# A minibinder against N(4)-acetylcytidine amidohydrolase

The starting design is a 71-residue minibinder with no reliably predicted position on its target, N(4)-acetylcytidine amidohydrolase from Gammaproteobacteria. Nothing here has been made or tested: structures and binding effects alike are computed.

Target sequence: MYSCITFFQRLERSILSGNKTATIRDKSDSHYLVGQMLDACTHEDNRKMCQIEILSIEYVTFSELNRAHANAEGLPFLFMLKWIVRKIYPTSNDLFFISFRVVTIDIL

Starting binder: SKEEGEELIREFSEYLDKLRQKLQALKRSGNLTPKQAIQLKAVKAAQPWMKIQYGDDFGEAAAAEEEEEEQ

Here is the predicted structure of the unmutated complex.
């Protein structure tokens, strides 16, 4: 049984380009391990975009979110991150900042 | 679903529009604080950034509206 982590399809370019290097999840979607390799799939149709490696998992509260968190999410400003987090997780204050890298496909 | 992802971006675009309008009204009435001025600059930069990152339809209306407000 293998694991898959989902992202909205519109994030694919940001993930593949390396602009988005982290994702914020609440407790219900935070059961990953550092070093774990996962398929990153589109939320809309469950299509594999790439494979990622989990680099770190940090507990943060909503009020502790800062601009560095937003930038890692691929967003230029903190208020954008806070809006999105509250839209997806309207009642969660306990969040997990999960850093990852795209696993480069080795041609040879 | 695909419709859910598109709706989220649409809602965010609407949020940015409403926030920009509020801050611009405060600016016109002379009630914009320095913190709000920083926020207004960020919102005005975020709208075209959204178009670049997330595609065609959501950012163009914001950019056109921004031109009008600069008059």
């Amino acid at each position: 049984m293998y694991s898959c982590i989902t992202f909205f399809q519109r994030l694919e370019r940001s993930i593949l380009s390396g602009n988005k290097t982290a994702t914020i999840r609440d407790k219900s979607d935070s059961h990953y391990l550092v070093g774990q390799m996962l398929d990153a799939c589109t939320h809309e149709d469950n299509r594999k975009m790439c494979q990622i490696e989990i680099l770190s998992i940090e507990y943060v509260t909503f009020s502790e979110l800062n601009r560095a968190h937003a930038n890692a999410e691929g967003l230029p400003f903190l208020f954008m991150l806070k809006w999105i987090v509250r839209k997806i997780y309207p009642t969660s204050n306990d969040l997990f900042f999960i850093s990852f890298r795209v696993v480069t496909i080795d041609i040879l | 679903s695909k419709e859910e992802g598109e709706e989220l971006i649409r809602e965010f675009s609407e949020y940015l529009d409403k926030l920009r309008q509020k801050l611009q009204a405060l600016k016109r009435s002379g009630n914009l604080t320095p913190k709000q001025a920083i926020q207004l600059k960020a919102v005005k930069a975020a709208q075209p950034w959204m178009k670049i990152q997330y595609g065609d339809d959501f950012g163009e209306a914001a950019a056109a509206e921004e031109e009008e407000e600069e008059q």

Each candidate carries one mutation and is compared with the reference, the best design so far. Residues belong to the binder unless assigned to the target.

## W49F

W49, in helix 2, has no assignable contacts while the binder is unplaced. There is reason to expect that W49F makes binding neither stronger nor weaker. The smaller ring leaves the pose uncertain, and tryptophan stays.

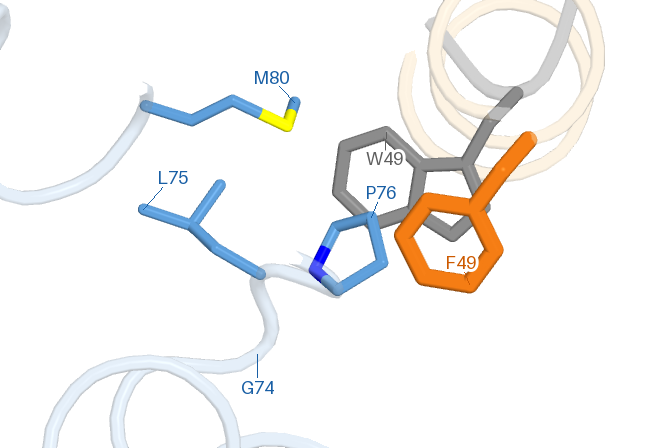
W49F near target L75, P76 and M80, with the old side chain gray, the new one orange and target residues blue. Here and below, any dashes link polar atoms that lie close in one sampled model; some don't hold up in repeat predictions, and the text doesn't count them.

## E4T

E4 lies in the N-terminal loop of the still unplaced binder. The predicted interaction benefits from E4T, and this candidate becomes the reference. A pose emerges in which T4 grazes target F8 and E44. A short, neutral side chain may sit more easily beside that acidic residue.

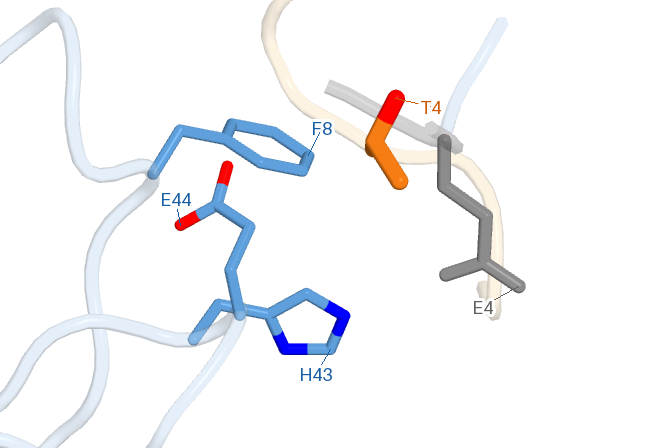
E4T with target F8, H43 and E44.

## F12M

F12, in helix 1, rests against target M80 and W83. F12M appears highly favorable to predicted binding and is carried forward. M12 touches target W83 and I84, and its flexible chain probably fits this hydrophobic helix face better than a rigid ring.

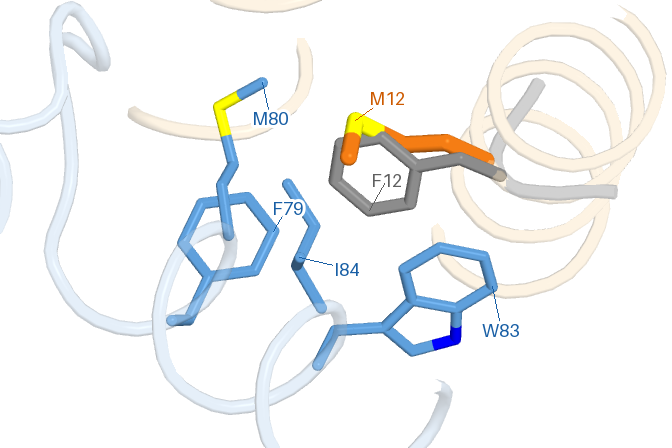
F12M with target M80, W83 and I84.

## S1T

S1, at the N-terminus, makes no lasting contact with the target. S1T is expected to weaken binding, so serine stays. T1 finds no steady partner either, and the contacts do not explain the loss.

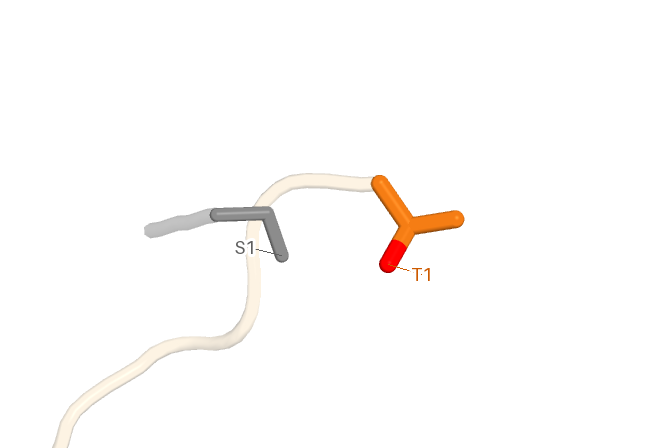
S1T, with the old binder laid onto the new pose and no target residue close enough to draw.

## Y54F

Y54, in helix 2, lies against target R10 and hydrogen-bonds to it through the backbone. The modelled interaction improves with Y54F, which joins T4 and M12 in the reference. F54 keeps both contacts, while M12 gains target M80 and K2 leaves target H43. The hydroxyl seems dispensable, and removing it may let the ring settle better.

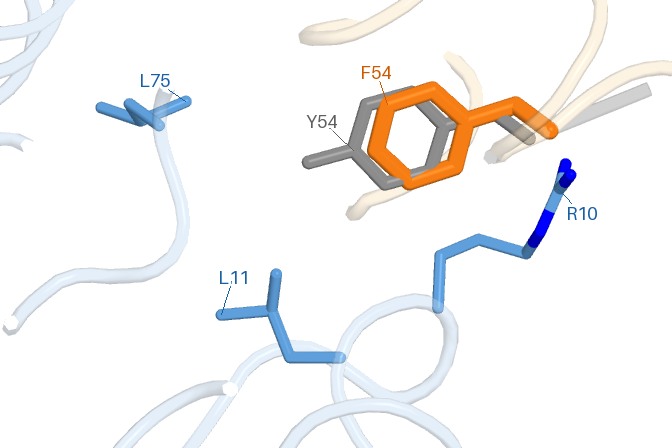
Y54F with target R10, L11 and L75.

## L16E

L16, in helix 1, contacts target F79. In the reference, L16E seems very unfavorable to predicted binding. E16 still touches F79, but the contacts around target R10 shift: E6 loses its packing, and Q53 replaces F54 as the backbone hydrogen-bond partner. A carboxylate is probably a poor cover for an aromatic ring.

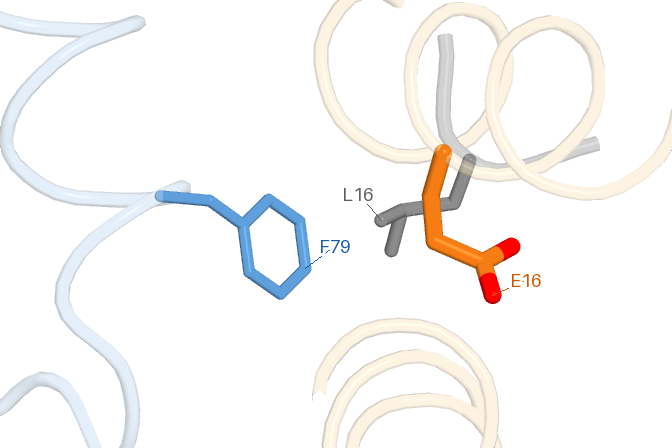
L16E with target F79.

## K27R

K27, further along helix 1, has no regular partner on the target. K27R is expected to leave binding essentially unchanged, and lysine is retained. R27 also stays clear of the target, so exchanging one positive charge for another presumably matters little.

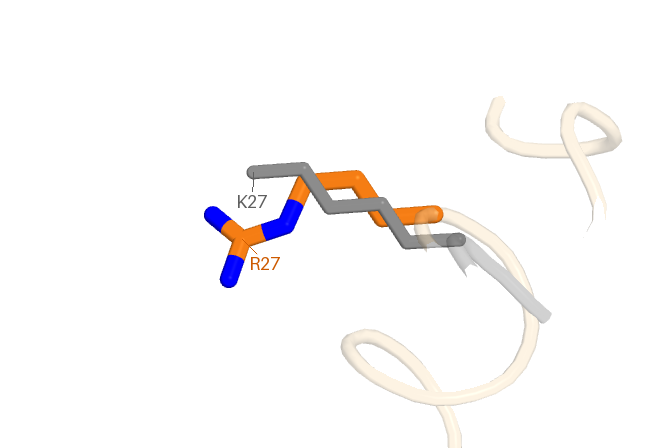
K27R, with no target residue near enough to draw.

## E6R

E6, in helix 1, lies against target R10 and forms a salt bridge with it. The computed interaction suffers with E6R. Two positive charges now sit close together, and although D57 comes to touch R10, F54 loses its backbone hydrogen bond. Repulsion in place of attraction is the likely cause.

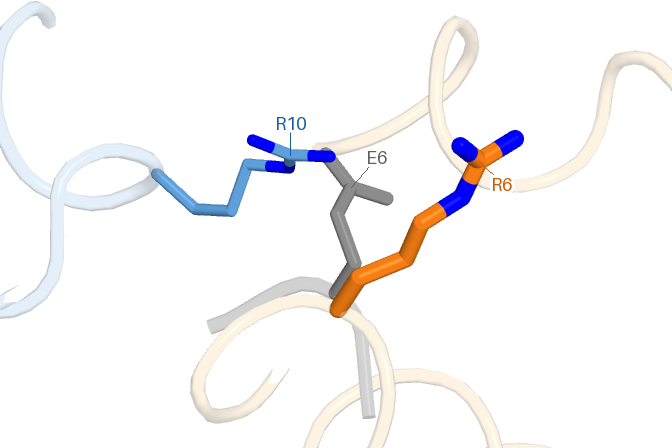
E6R with target R10.

## T4R

T4 now rests on target E44. T4R appears unfavorable to predicted binding. Arginine might have paired with E44, but it lies on target F8 instead. G5 loses its backbone hydrogen bond to E44, while L8 leaves target W83 and A42 leaves target F79. Together with E4T, this suggests that the loop sits best with a short, uncharged residue here.

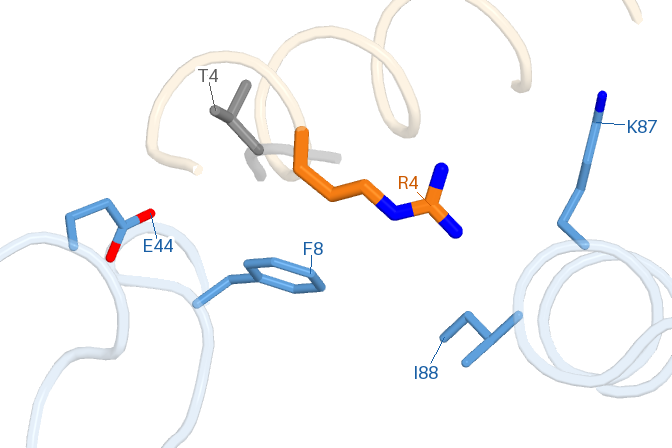
T4R with target F8, E44, K87 and I88.

## M50K

M50, in helix 2, packs against target M80. There is reason to expect much weaker binding with M50K. The binder no longer has a dependable pose. Lysine is about as long as methionine, but burying its charge against a nonpolar surface is probably costly.

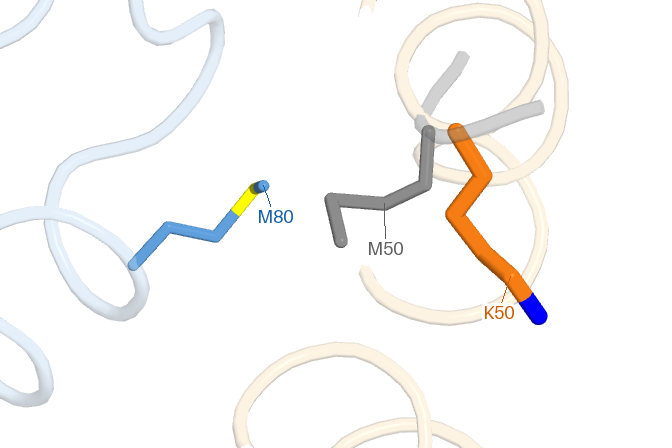
M50K with target M80.

## E11I

E11, in helix 1, lies on target W83 and forms a salt bridge with target K87. The modelled interaction suffers greatly with E11I, and the binder's placement becomes uncertain. Isoleucine offers K87 no polar partner, and its branched shape may fit poorly against W83.

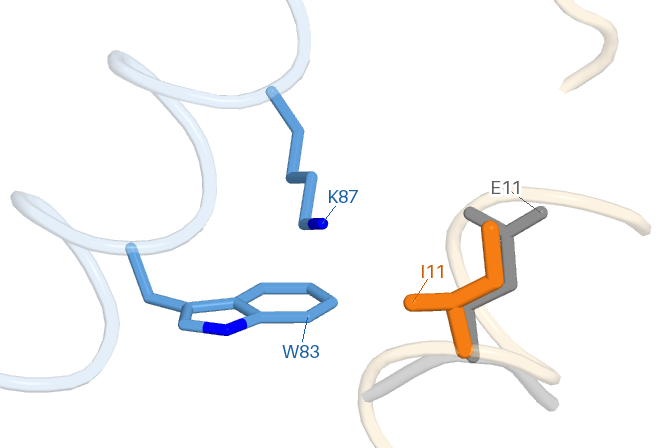
E11I with target W83 and K87.

## A42M

A42, in helix 2, touches target F77 and F79. A42M seems inconsequential for predicted binding, so alanine remains. M42 meets the same rings, and K2 regains target H43. There appears to be room for a longer side chain, but little reward.

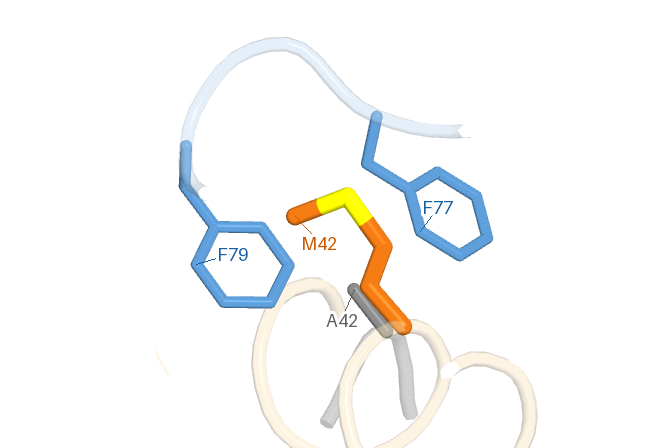
A42M with target F77 and F79.

## L16F

This mutation returns to L16 and its contact with target F79. L16F is expected to make binding far weaker. F16 reaches target W83 as well as F79, but Y15 and V43 lose F79, and A42 loses target F77. New contacts from A46 to F79 and Q53 to target R10 apparently cannot compensate. The ring probably crowds its neighbors, so with L16E this points to a need for both nonpolar character and moderate size.

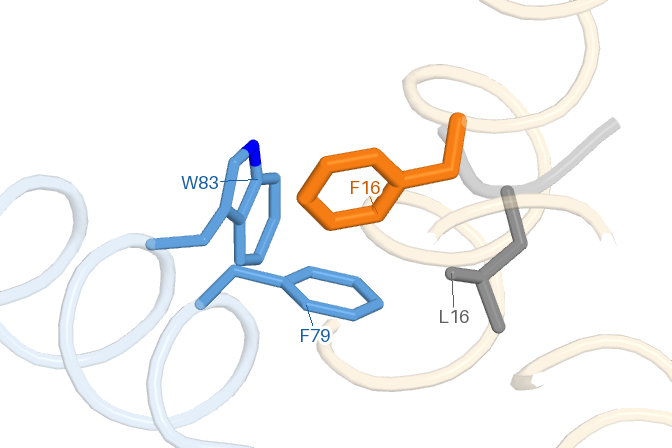
L16F with target F79 and W83.

## I9K

I9, in helix 1, lies against target R10. The computed interaction deteriorates sharply with I9K. K9 puts a positive charge beside the arginine, and F54 loses its backbone hydrogen bond. As with E6R, repulsion probably unsettles the site.

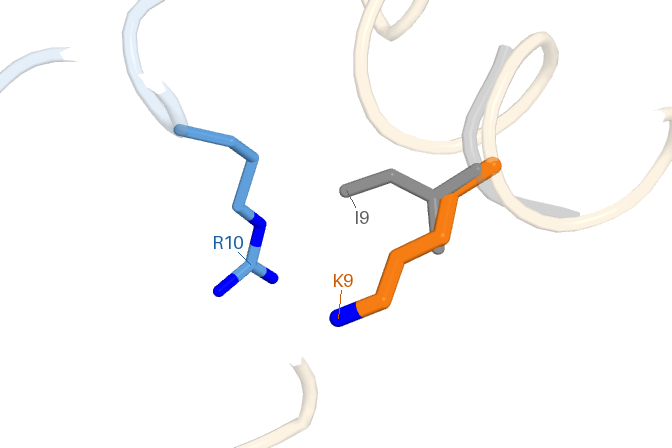
I9K with target R10.

## A46L

A46, in helix 2, sits against target F77 and M80. A46L appears very unfavorable to predicted binding. No reliable pose remains. Alanine probably lets the helix approach closely, whereas leucine would hold it away.

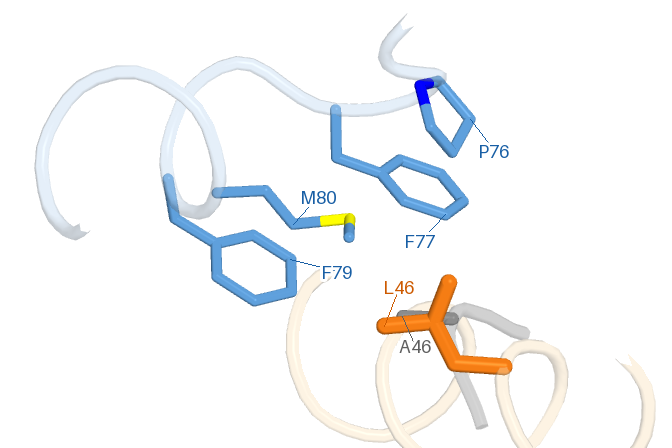
A46L with target P76, F77, F79 and M80.

## G5V

G5, early in helix 1, makes a backbone hydrogen bond to target E44. Much weaker binding is expected from G5V. V5 presses on target F8 and R10, while E6 loses its packing on R10 and L8 loses F8. The added side chain seems to intrude where its neighbors need room.

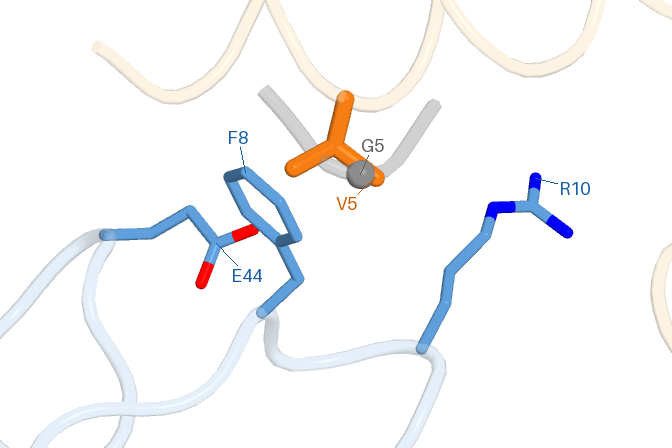
G5V with target F8, R10 and E44.

## V43F

V43, in helix 2, touches target F79. The predicted interaction suffers heavily with V43F, and the binder cannot be placed with confidence. As at position 16, an aromatic ring is probably too bulky for the packing around F79.

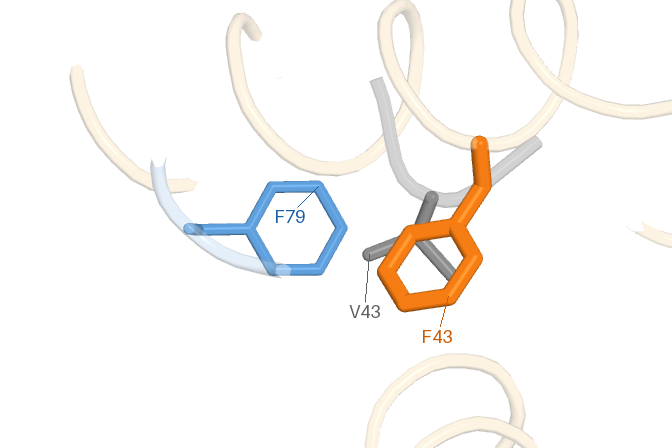
V43F with target F79, the variant laid onto the earlier design's pose.

## E11Q

E11 again starts from its contact with target W83 and salt bridge to target K87. E11Q seems to make little difference to predicted binding, and glutamate is kept. Q11 still lies on W83 and hydrogen-bonds to K87. Set beside E11I, this suggests that shape and a polar tip matter more than charge.

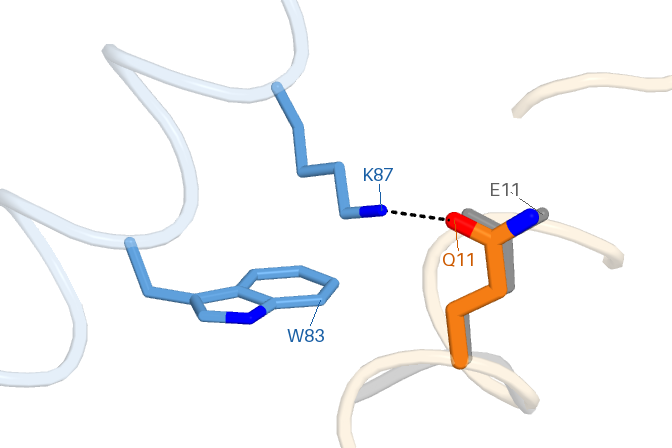
E11Q with target W83 and K87.

## What the target asks of a binder

The best design carries E4T/F12M/Y54F. It has a confidently modelled interface and is predicted to bind far better than the starting design.

Final binder: SKETGEELIREMSEYLDKLRQKLQALKRSGNLTPKQAIQLKAVKAAQPWMKIQFGDDFGEAAAAEEEEEEQ

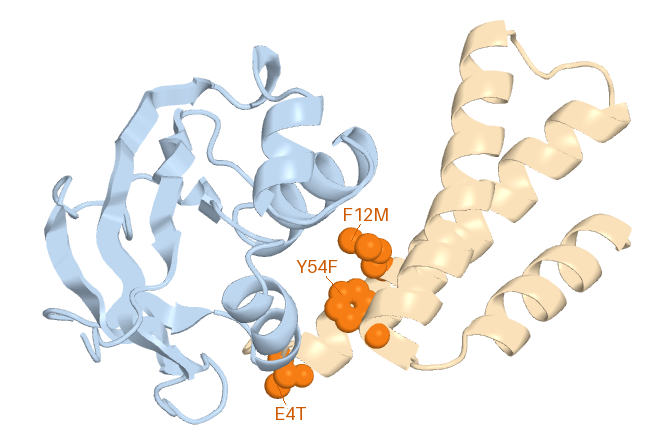
The final complex, with the target pale blue, the binder pale orange and side chains that differ from the start as orange spheres.

The predictions favor close nonpolar packing on the target's hydrophobic patch. From helix 1, L8, M12, Y15 and L16 together cover target F79, M80, W83 and I84. From helix 2, A42, V43, A45, A46, W49 and M50 cover target L75, P76, F77, F79 and M80. Position 12 prefers methionine to phenylalanine, 16 and 43 suit modest aliphatic side chains, 46 a small one and 50 an uncharged one. Position 42 tolerates more length.

Around this patch, the predictions favor acidic E6 and nonpolar I9 and F54 at target R10, and glutamate or glutamine at position 11 for target K87. D56 adds a salt bridge to target R13, though no candidate probes it. Near target E44, they favor a short, neutral residue at 4 and glycine at 5.

The changes to avoid, by these predictions, are positive charge beside target R10, charge within the hydrophobic patch, loss of the polar partner for target K87, and extra bulk at positions 5, 16, 43 and 46.